# Mutations at the interface of a minibinder with an Aeromicrobium polyketide cyclase

The target was a polyketide cyclase from Aeromicrobium, or possibly one domain of it. The site comprised its N-terminal strand, the adjoining face of its sheet and a neighbouring helix. No binding was measured: all structures were computed, and all outcomes were inferred from them.

Target sequence: MLVDGYQIESSLDRERLWAELVALETISQWSALEECTSTDSPLLEPTSSYVCKHHNGLHGVDATVEVTDFEEAECLALRTATPIADLEEKLVLTDHLGGSLVTYSVDATSDSFGPSATVWLHRHVSFVCEKLEQFANRELT

Starting sequence of the 65-residue minibinder: RDRAVPSLVVDLDNGRFEGYNLADDIDVDAVRALFRQYLPEIRANAGDRDAQREIVLRFLAEVAR

Folding the sequences together gives this model.
């Protein structure tokens, strides 16, 4: 199992940031997920599953996404199954200096991980962290 | 820009980490010594991936300080 994490400061309070994070139409603005399909709701819901594309640096690959933790304004966790790896990603929101601190973590598991697996996860985290930082701080220029 | 983000990827199966884009002034030997302090707790939680993740996150947060 490979693990990585990153922390991001936002001027948005936890409730405002949460409202933006759970919107399916904007999920591609802060994550590696694209083209997520939902039949019932424009919002992420507890224990729900979605079919998405997962960005791997070049092309989206088919992915199944499950919401594994959903605590309003506190914690969002997603389990993403891809052909290469299973990812468990978590965002924990805490109060910080009138805004929020976002703690991002991921673990990755695969039967096909080789010597380059740490580079692969680093590239994934770099992609997500750049997007999440821009998304969480879009009002700071 | 794609490779500018600093990170420490922890490989729990091999009990090690890889650093990427770390600051030039980081004391890698101090980071390794700190990681070795966390290894007993990580190993004590074998089979509990959520507990192991939380231990790793504490290590990463201490490195970032």
């Amino acid at each position: 199992m490979l693990v990585d994490g990153y922390q991001i400061e936002s001027s948005l309070d936890r409730e405002r940031l949460w409202a933006e994070l759970v919107a399916l139409e904007t999920i591609s603005q802060w994550s590696a997920l694209e083209e997520c399909t939902s039949t019932d709701s424009p919002l992420l819901e507890p224990t729900s599953s979605y079919v998405c594309k997962h960005h791997n640096g070049l092309h989206g690959v088919d992915a199944t996404v499950e919401v594994t933790d959903f605590e309003e304004a506190e914690c969002l966790a997603l389990r993403t199954a891809t052909p290469i790896a299973d990812l468990e990603e978590k965002l924990v929101l805490t109060d910080h200096l009138g805004g929020s601190l976002v703690t991002y973590s991921v673990d990755a598991t695969s039967d096909s991980f080789g010597p380059s697996a740490t580079v692969w996860l680093h590239r994934h985290v770099s992609f997500v962290c750049e997007k999440l930082e821009q998304f969480a701080n879009r009002e700071l220029t | 820009r794609d490779r500018a983000v600093p990170s420490l990827v922890v490989d729990l199966d091999n009990g090690r980490f890889e650093g990427y884009n770390l600051a030039d002034d980081i004391d890698v030997d101090a980071v390794r010594a700190l990681f070795r302090q966390y290894l007993p707790e990580i190993r004590a939680n074998a089979g509990d991936r959520d507990a192991q993740r939380e231990i790793v996150l504490r290590f990463l947060a201490e490195v970032a300080r």

In the starting model, the binder's first strand paired with the target's N-terminal strand, its second strand lay against the target helix, and its second helix covered the sheet. Each design was made from, and compared with, the best one so far, called the reference. All mutations were in the binder.

## The first strand and its neighbours

When p.Val10Leu + p.Leu12Pro + p.Arg49Pro + p.Val56Ile was introduced into the starting binder, predicted binding declined. Binder Val10 and Leu12 had formed backbone hydrogen bonds with target Val3 and Met1, which binder Val56 and Arg49 also touched from the second helix. The mutant could not be placed reliably. Proline lacks an amide hydrogen and may have disturbed the strand pairing or the helix, but no mutation was isolated.

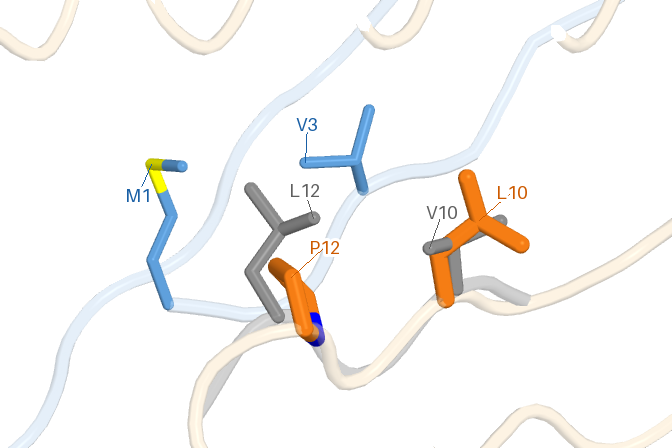
p.Val10Leu + p.Leu12Pro beside target Met1 and Val3, with old side chains in gray, new ones in orange and target residues in blue. Throughout, dashed lines are the polar contacts of just the one model drawn; the discussion ignores those that don't recur across predictions.

With p.Val9Trp engineered into the first strand, the binder was predicted to be a looser partner. Its Val9 had nestled among target Asp4, Thr118, Leu121 and His122, between strand and helix. No dependable complex emerged with tryptophan, suggesting that this recess had too little room for an indole ring.

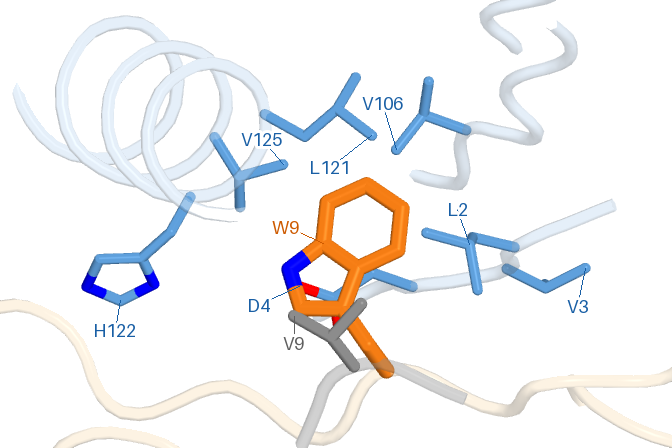
p.Val9Trp among target residues including Asp4, Leu121, His122 and Val125.

## The N-terminal loop and the second helix

The next design tried p.Arg3Lys; binding held steady, per the model. Binder Arg3, in the N-terminal loop, had no lasting contact, and lysine only grazed target Glu130. The exchange preserved the positive charge at a peripheral position and was not kept.

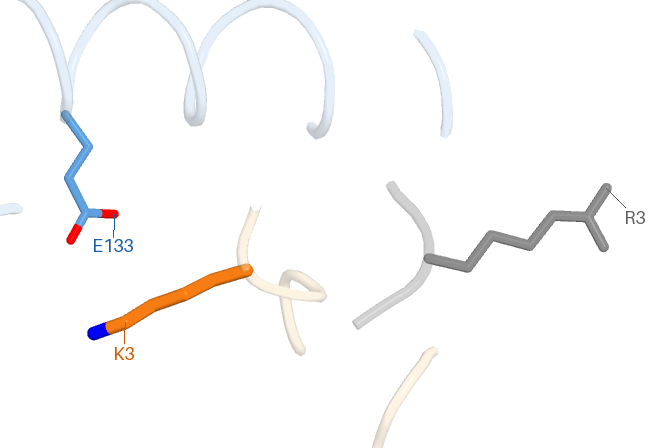
p.Arg3Lys near target Glu133, with the old binder laid onto the new pose.

The expected effect of p.Asp2Arg was that binding became neither stronger nor weaker. Neither side chain engaged the target steadily from this loop position, which probably explained why reversing the charge mattered so little. Binder Ala4 and Leu12 gained packing against target Tyr6 and Met1, respectively, but the starting binder remained the reference.

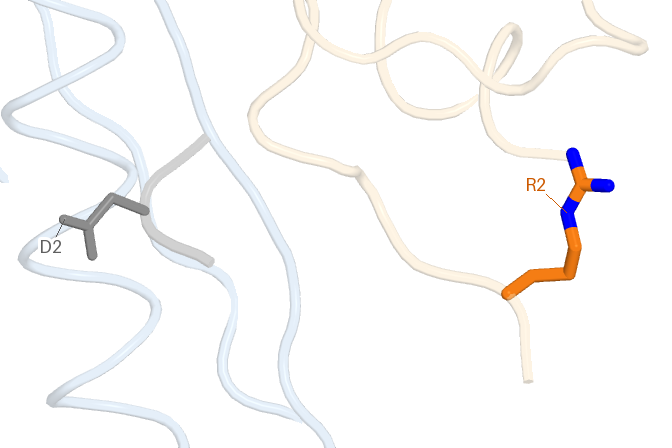
p.Asp2Arg, with the old binder laid onto the new pose and no target residue near enough to draw.

Judged against the reference, the p.Asp2Arg + p.Leu12Val + p.Leu57Met + p.Leu60Gln design had a firmer predicted hold. In the second helix, Gln60 hydrogen-bonded to target Asp4, giving that carboxylate a polar partner where leucine had merely rested against it. The flexible binder Met57 retained contact with target Ser105 and also reached Gly5. In the loops, binder Val12 kept the backbone bond to target Met1 while packing shifted from Val3 to Met1, and binder Arg2 brushed target Glu130. The helix mutations offered a plausible explanation, although neither was tested alone. This design became the reference.

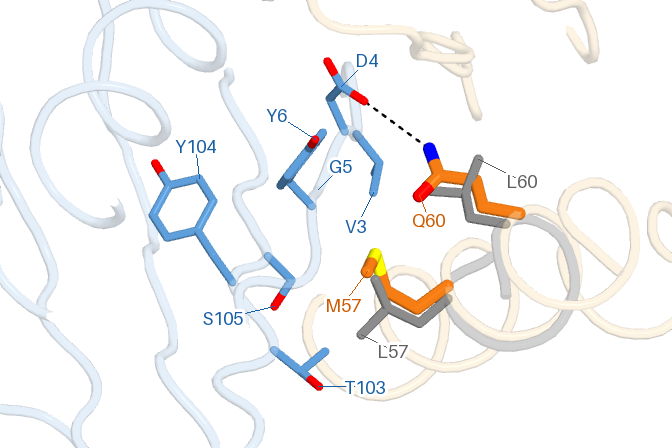
p.Leu57Met + p.Leu60Gln facing target residues including Asp4, Gly5 and Ser105.

For p.Pro6Val, the prediction was no effect on binding. The loop proline had only skimmed target Tyr6, and valine made no persistent contact. Neighbouring binder Val5 lost its packing against target Ser126, apparently at little cost, and proline was retained.

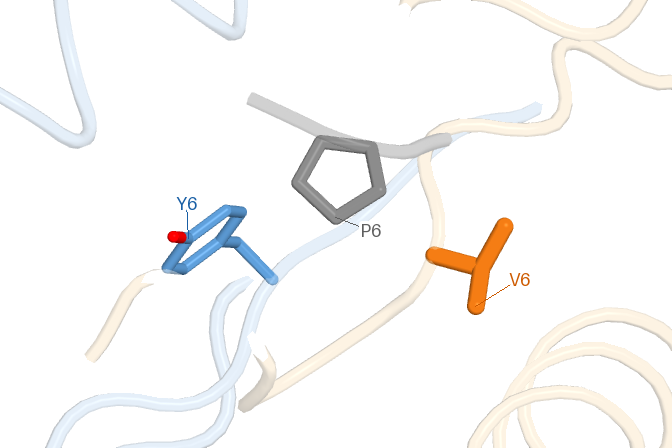
p.Pro6Val beside target Tyr6.

## The loops flanking the first strand

When p.Val12Glu was introduced into the reference, predicted binding improved. Glutamate, in the loop between the binder's strands, preserved the backbone bond to target Met1 but no longer packed against that residue, and neither did binder Arg49. Farther away, binder Asp50 gained a salt bridge to target Lys90, and binder Met57 reached target Tyr6. The local contacts did not explain the gain, which may have come from a resettling of the second helix. Glu12 was carried forward.

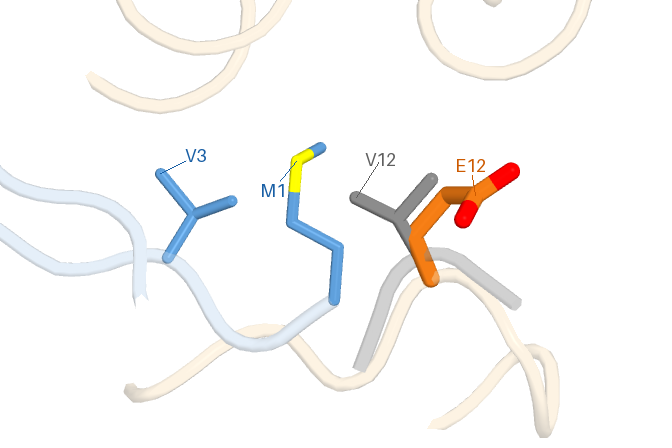
p.Val12Glu beside target Met1 and Val3.

Engineering in p.Val5Ile + p.Asn14Arg gave the target a tighter partner in the model. Binder Ile5 met target Tyr6 and Ser126, as valine had, but offered more nonpolar surface. In the loop between the strands, Asn14 had been disengaged, whereas the longer Arg14 hydrogen-bonded to the backbone of target Phe113 and lay along Gly114 and Pro115. Either mutation could have contributed, and both entered the reference.

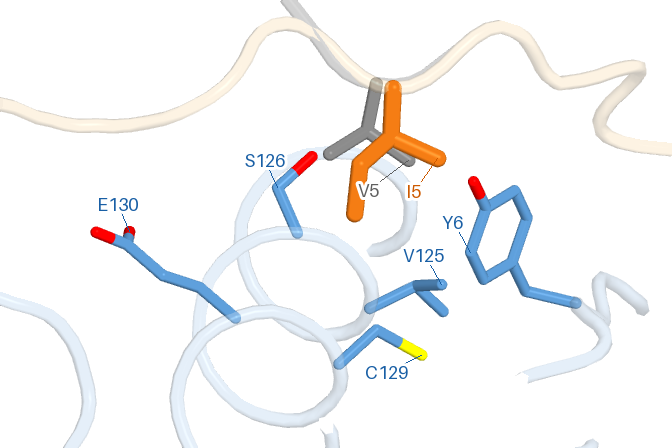
p.Val5Ile near target Tyr6, Val125, Ser126, Cys129 and Glu130.

Another design tried p.Asp11Met + p.Glu12Val + p.Asn21Tyr + p.Met57Tyr; modelled binding dropped sharply. Binder Met11, in the first strand, added contact with target Thr118, but Tyr21 forfeited the asparagine's hydrogen bond to target His122. Binder Tyr57 bonded to target Thr103 while giving up methionine's packing against Gly5, Tyr6 and Ser105, perhaps because a rigid ring followed the sheet less easily. Val12 also undid an earlier favorable mutation. These possible costs could not be separated, and the design was set aside.

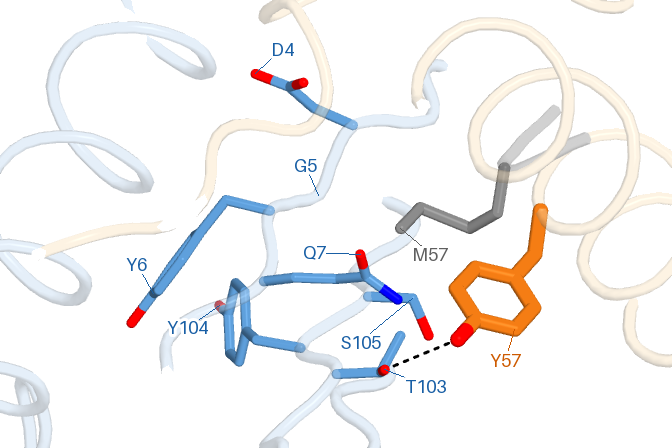
p.Met57Tyr over target residues including Gly5, Tyr6, Thr103 and Ser105.

## The second helix and the rim of the site

The predicted effect of p.Ala64Phe was that binding became stronger. Neither alanine nor phenylalanine made steady contact from this position near the binder's C terminus. Elsewhere, binder Ile5 and Met57 gained packing against target Glu130 and Thr103, respectively, while binder Arg14 lost its bond to target Phe113. The contacts gave no clear explanation, and the benefit was presumably indirect. Phe64 joined the reference.

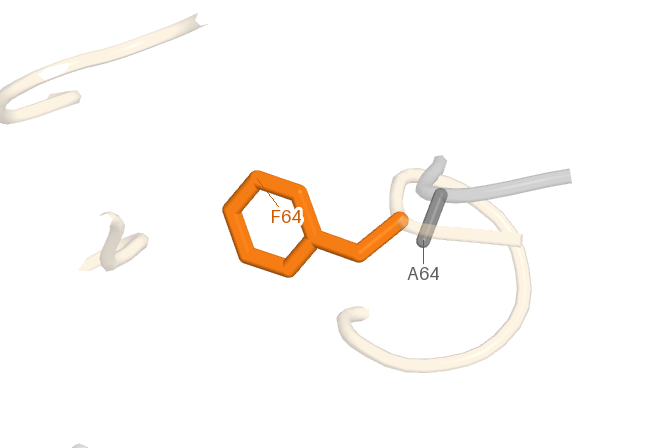
p.Ala64Phe, with no target residue close enough to be shown.

Against this reference, the p.Pro6Glu + p.Arg49Asn + p.Arg53Tyr + p.Met57Tyr design had a far looser predicted hold. By this stage, Arg49 and Arg53 in the binder's second helix each formed salt bridges with target Glu88 and Asp107, while binder Pro6 and Met57 both touched target Tyr6. The mutant's position on the target was uncertain. Removing the positive charges opposite the acidic patch was a plausible cause, though the other mutations may have added to the loss.

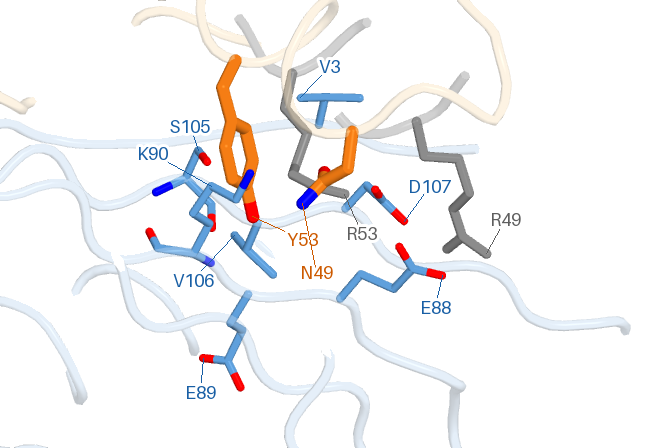
p.Arg53Tyr + p.Arg49Asn laid onto the earlier design's pose, near target residues including Glu88, Lys90 and Asp107.

For p.Arg3Tyr, the computed effect on binding was neutral. Arginine had made only glancing contact with target Glu130, whereas the tyrosine ring settled against Ser126 and Glu130. Binder Ile5 lost its own contact with target Glu130, so the loop seemed to have traded one interaction for another. The mutation was not adopted.

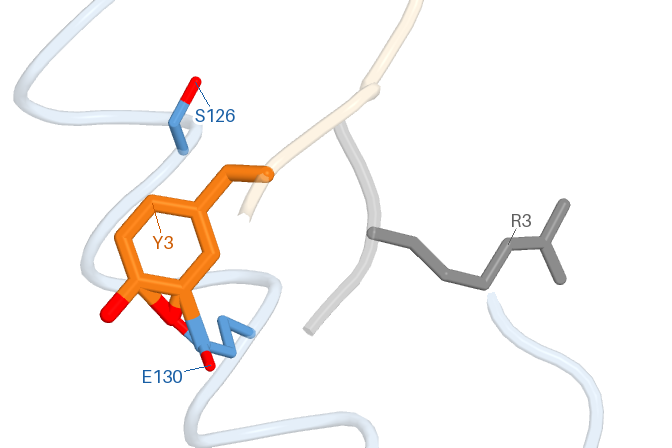
p.Arg3Tyr beside target Ser126 and Glu130.

When p.Ser7Asn + p.Arg14Trp + p.Glu18Thr + p.Arg49His was introduced, predicted binding declined steeply. In the reference, binder Ser7 hydrogen-bonded from the first strand to target Asp4 and His122. Binder Arg14 lay along target Gly114 and Pro115, and binder Glu18 touched target Thr118. Histidine, shorter and mostly uncharged, was unlikely to reproduce the salt bridges of binder Arg49. No trustworthy pose was obtained, so the cause stayed unresolved, and the reference stood.

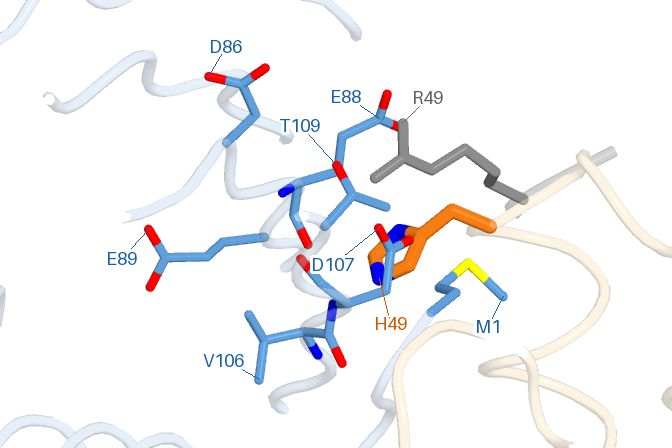
p.Arg49His laid onto the earlier design's pose, near target residues including Asp86, Glu88 and Asp107.

## The second strand and the target helix

With p.Tyr20Gln + p.Val56Trp engineered in, the binder was expected to be a much looser partner. Its second-strand Tyr20 had packed against target Thr118, Val119 and His122, hydrogen-bonding to Thr118 and the Val119 backbone. Glutamine retained only the His122 contact. Binder Trp56 touched target Val3 as valine had, so its bulk found no new partner. Either mutation may have been costly, and neither was kept.

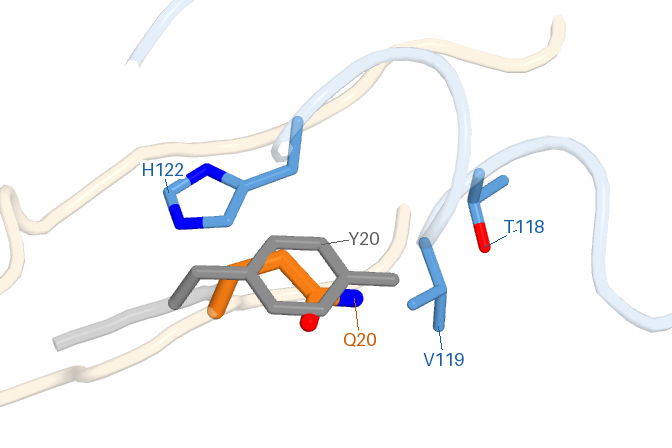
p.Tyr20Gln facing target Thr118, Val119 and His122.

A further design tried p.Tyr20Met; binding dropped, according to the model. Methionine still covered target Thr118, Val119 and His122 but lacked the tyrosine's hydrogen bonds. Among other shifts, binder Glu18 gained a bond to target Thr118, and binder Val9 lost contact with target Leu121. Nonpolar packing alone appeared insufficient to replace the ring and its hydroxyl, and tyrosine stayed.

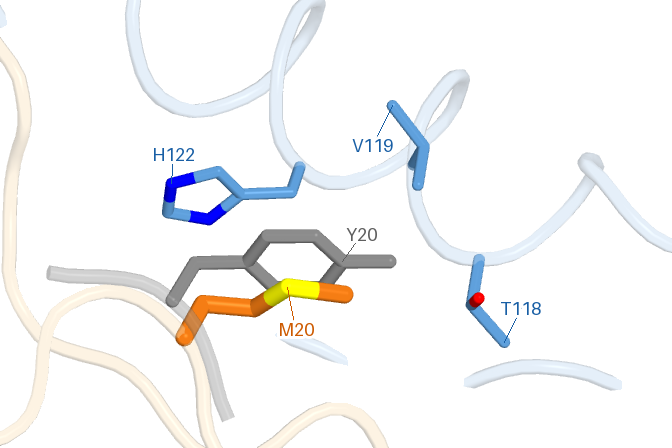
p.Tyr20Met beside target Thr118, Val119 and His122.

The predicted effect of p.Tyr20Ser was weaker binding. Serine touched only target His122, and binder Arg14 and Arg16 lost their contacts with the target loop around Pro115. A hydroxyl on so short a side chain apparently could not reach the tyrosine's partners. Together with the methionine result, this suggested that the position needed both packing and a well-placed polar group. The reference was unchanged.

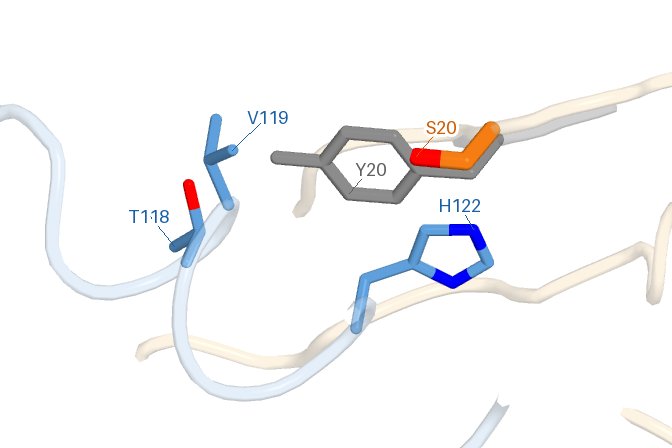
p.Tyr20Ser opposite target Thr118, Val119 and His122.

## Around the target's N-terminal strand

Judged against the reference, the p.Gln60Arg design had a looser modelled hold. Glutamine had hydrogen-bonded to target Asp4 from the second helix; arginine formed a salt bridge with Asp4, bonded to the Gly5 backbone and packed against both. However, binder Ser7 lost its own bond to target Asp4, and binder Ile5 and Pro6 lost packing against target Glu130 and Tyr6. The richer local contacts may have come at the expense of the surrounding fit. Gln60 was retained.

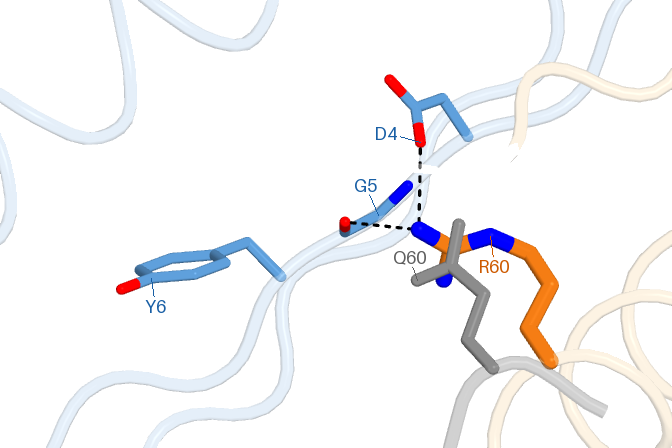
p.Gln60Arg beside target Asp4, Gly5 and Tyr6.

For p.Ile5Met + p.Glu12Lys, the predicted effect on binding was strongly unfavorable. Binder Met5 kept target Tyr6 and Ser126 but exchanged Glu130 for Val125 and Cys129. Binder Lys12 preserved the backbone bond to target Met1 and added packing there, while nearby Arg14 lost target Gly114 and Pro115. A cost from reversing the charge would fit the earlier advantage of glutamate over valine, but the methionine could equally have been responsible. Neither was carried forward.

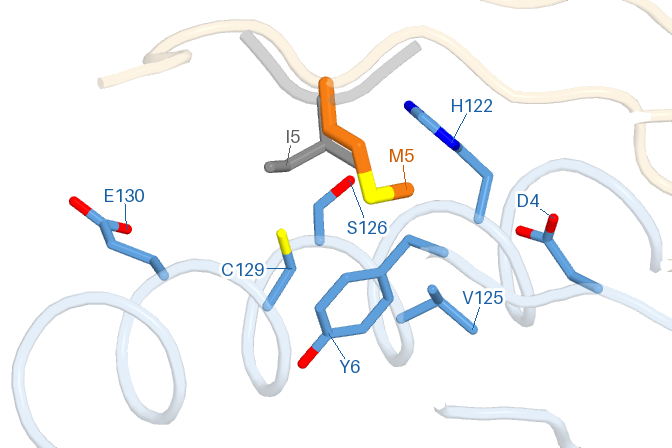
p.Ile5Met among target residues including Tyr6, Val125, Ser126, Cys129 and Glu130.

When p.Asp11Asn + p.Asp13Phe + p.Tyr20Gln + p.Asp50Trp was introduced, computed binding declined greatly. Binder Asp11 had rested against target Leu2, Asp13 had bonded to the backbone of target Met1, and Asp50 had formed a salt bridge with target Lys90. The mutant yielded no reliable complex and was discarded. Its result agreed with the other replacements of Tyr20, although losing the aspartates may also have mattered.

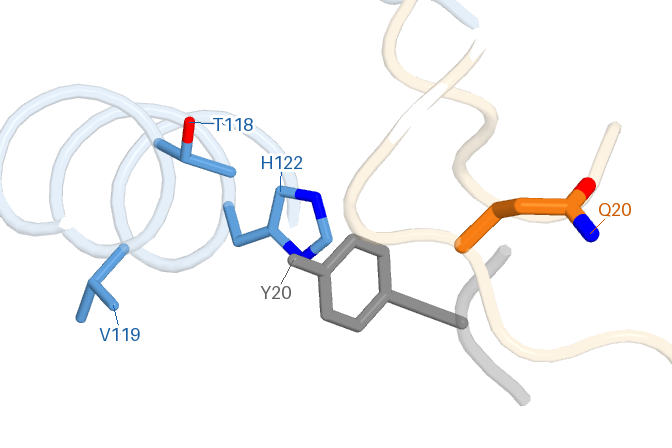
p.Tyr20Gln with target Thr118, Val119 and His122.

## The assembled interface

The best design overall carried p.Asp2Arg + p.Val5Ile + p.Leu12Glu + p.Asn14Arg + p.Leu57Met + p.Leu60Gln + p.Ala64Phe. It was predicted to bind far better than the starting binder, and its interface was modelled with confidence.

Final sequence: RRRAIPSLVVDEDRGRFEGYNLADDIDVDAVRALFRQYLPEIRANAGDRDAQREIVMRFQAEVFR

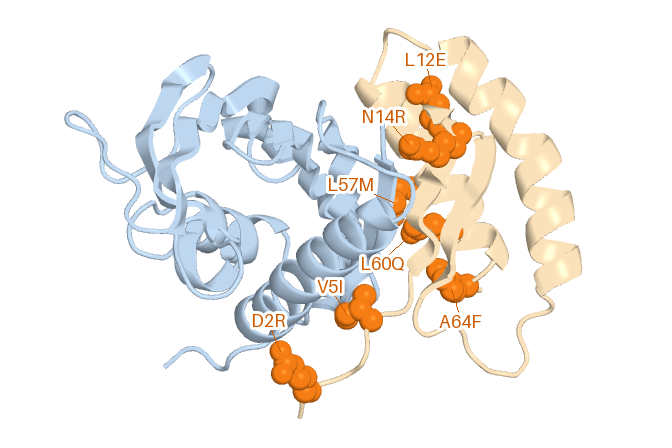
The whole final complex, with the target in pale blue, the binder in pale orange and side chains that differ from the start as orange spheres.

The predictions favored a binder that paired its backbone at positions 10 and 12 with target Val3 and Met1, with a compact nonpolar residue at 9. Against the target helix, they favored tyrosine at binder position 20, supplying both packing and hydrogen bonds, accompanied by small polar residues at 7 and 21. Over the sheet, the preferred binder had arginines at 49 and 53 facing target Glu88 and Asp107, a flexible methionine at 57, and a neutral glutamine at 60 facing target Asp4. Binder Ile5 and Arg14 covered the edges of the site, while Glu12 and Phe64 helped for reasons the contacts left unclear. Single mutations supported the choices at 9, 12, 20, 60 and 64; the others rested on combined mutations and modelled contacts.

The predictions disfavored tryptophan at binder position 9, the tested replacements of Tyr20, and arginine at 60. They also disfavored combinations that put proline at 12 and 49, lysine at 12 or tyrosine at 57, or that removed the arginines facing the acidic patch. Single mutations at 2, 3 and 6 made little difference, and added local contact did not by itself ensure stronger predicted binding.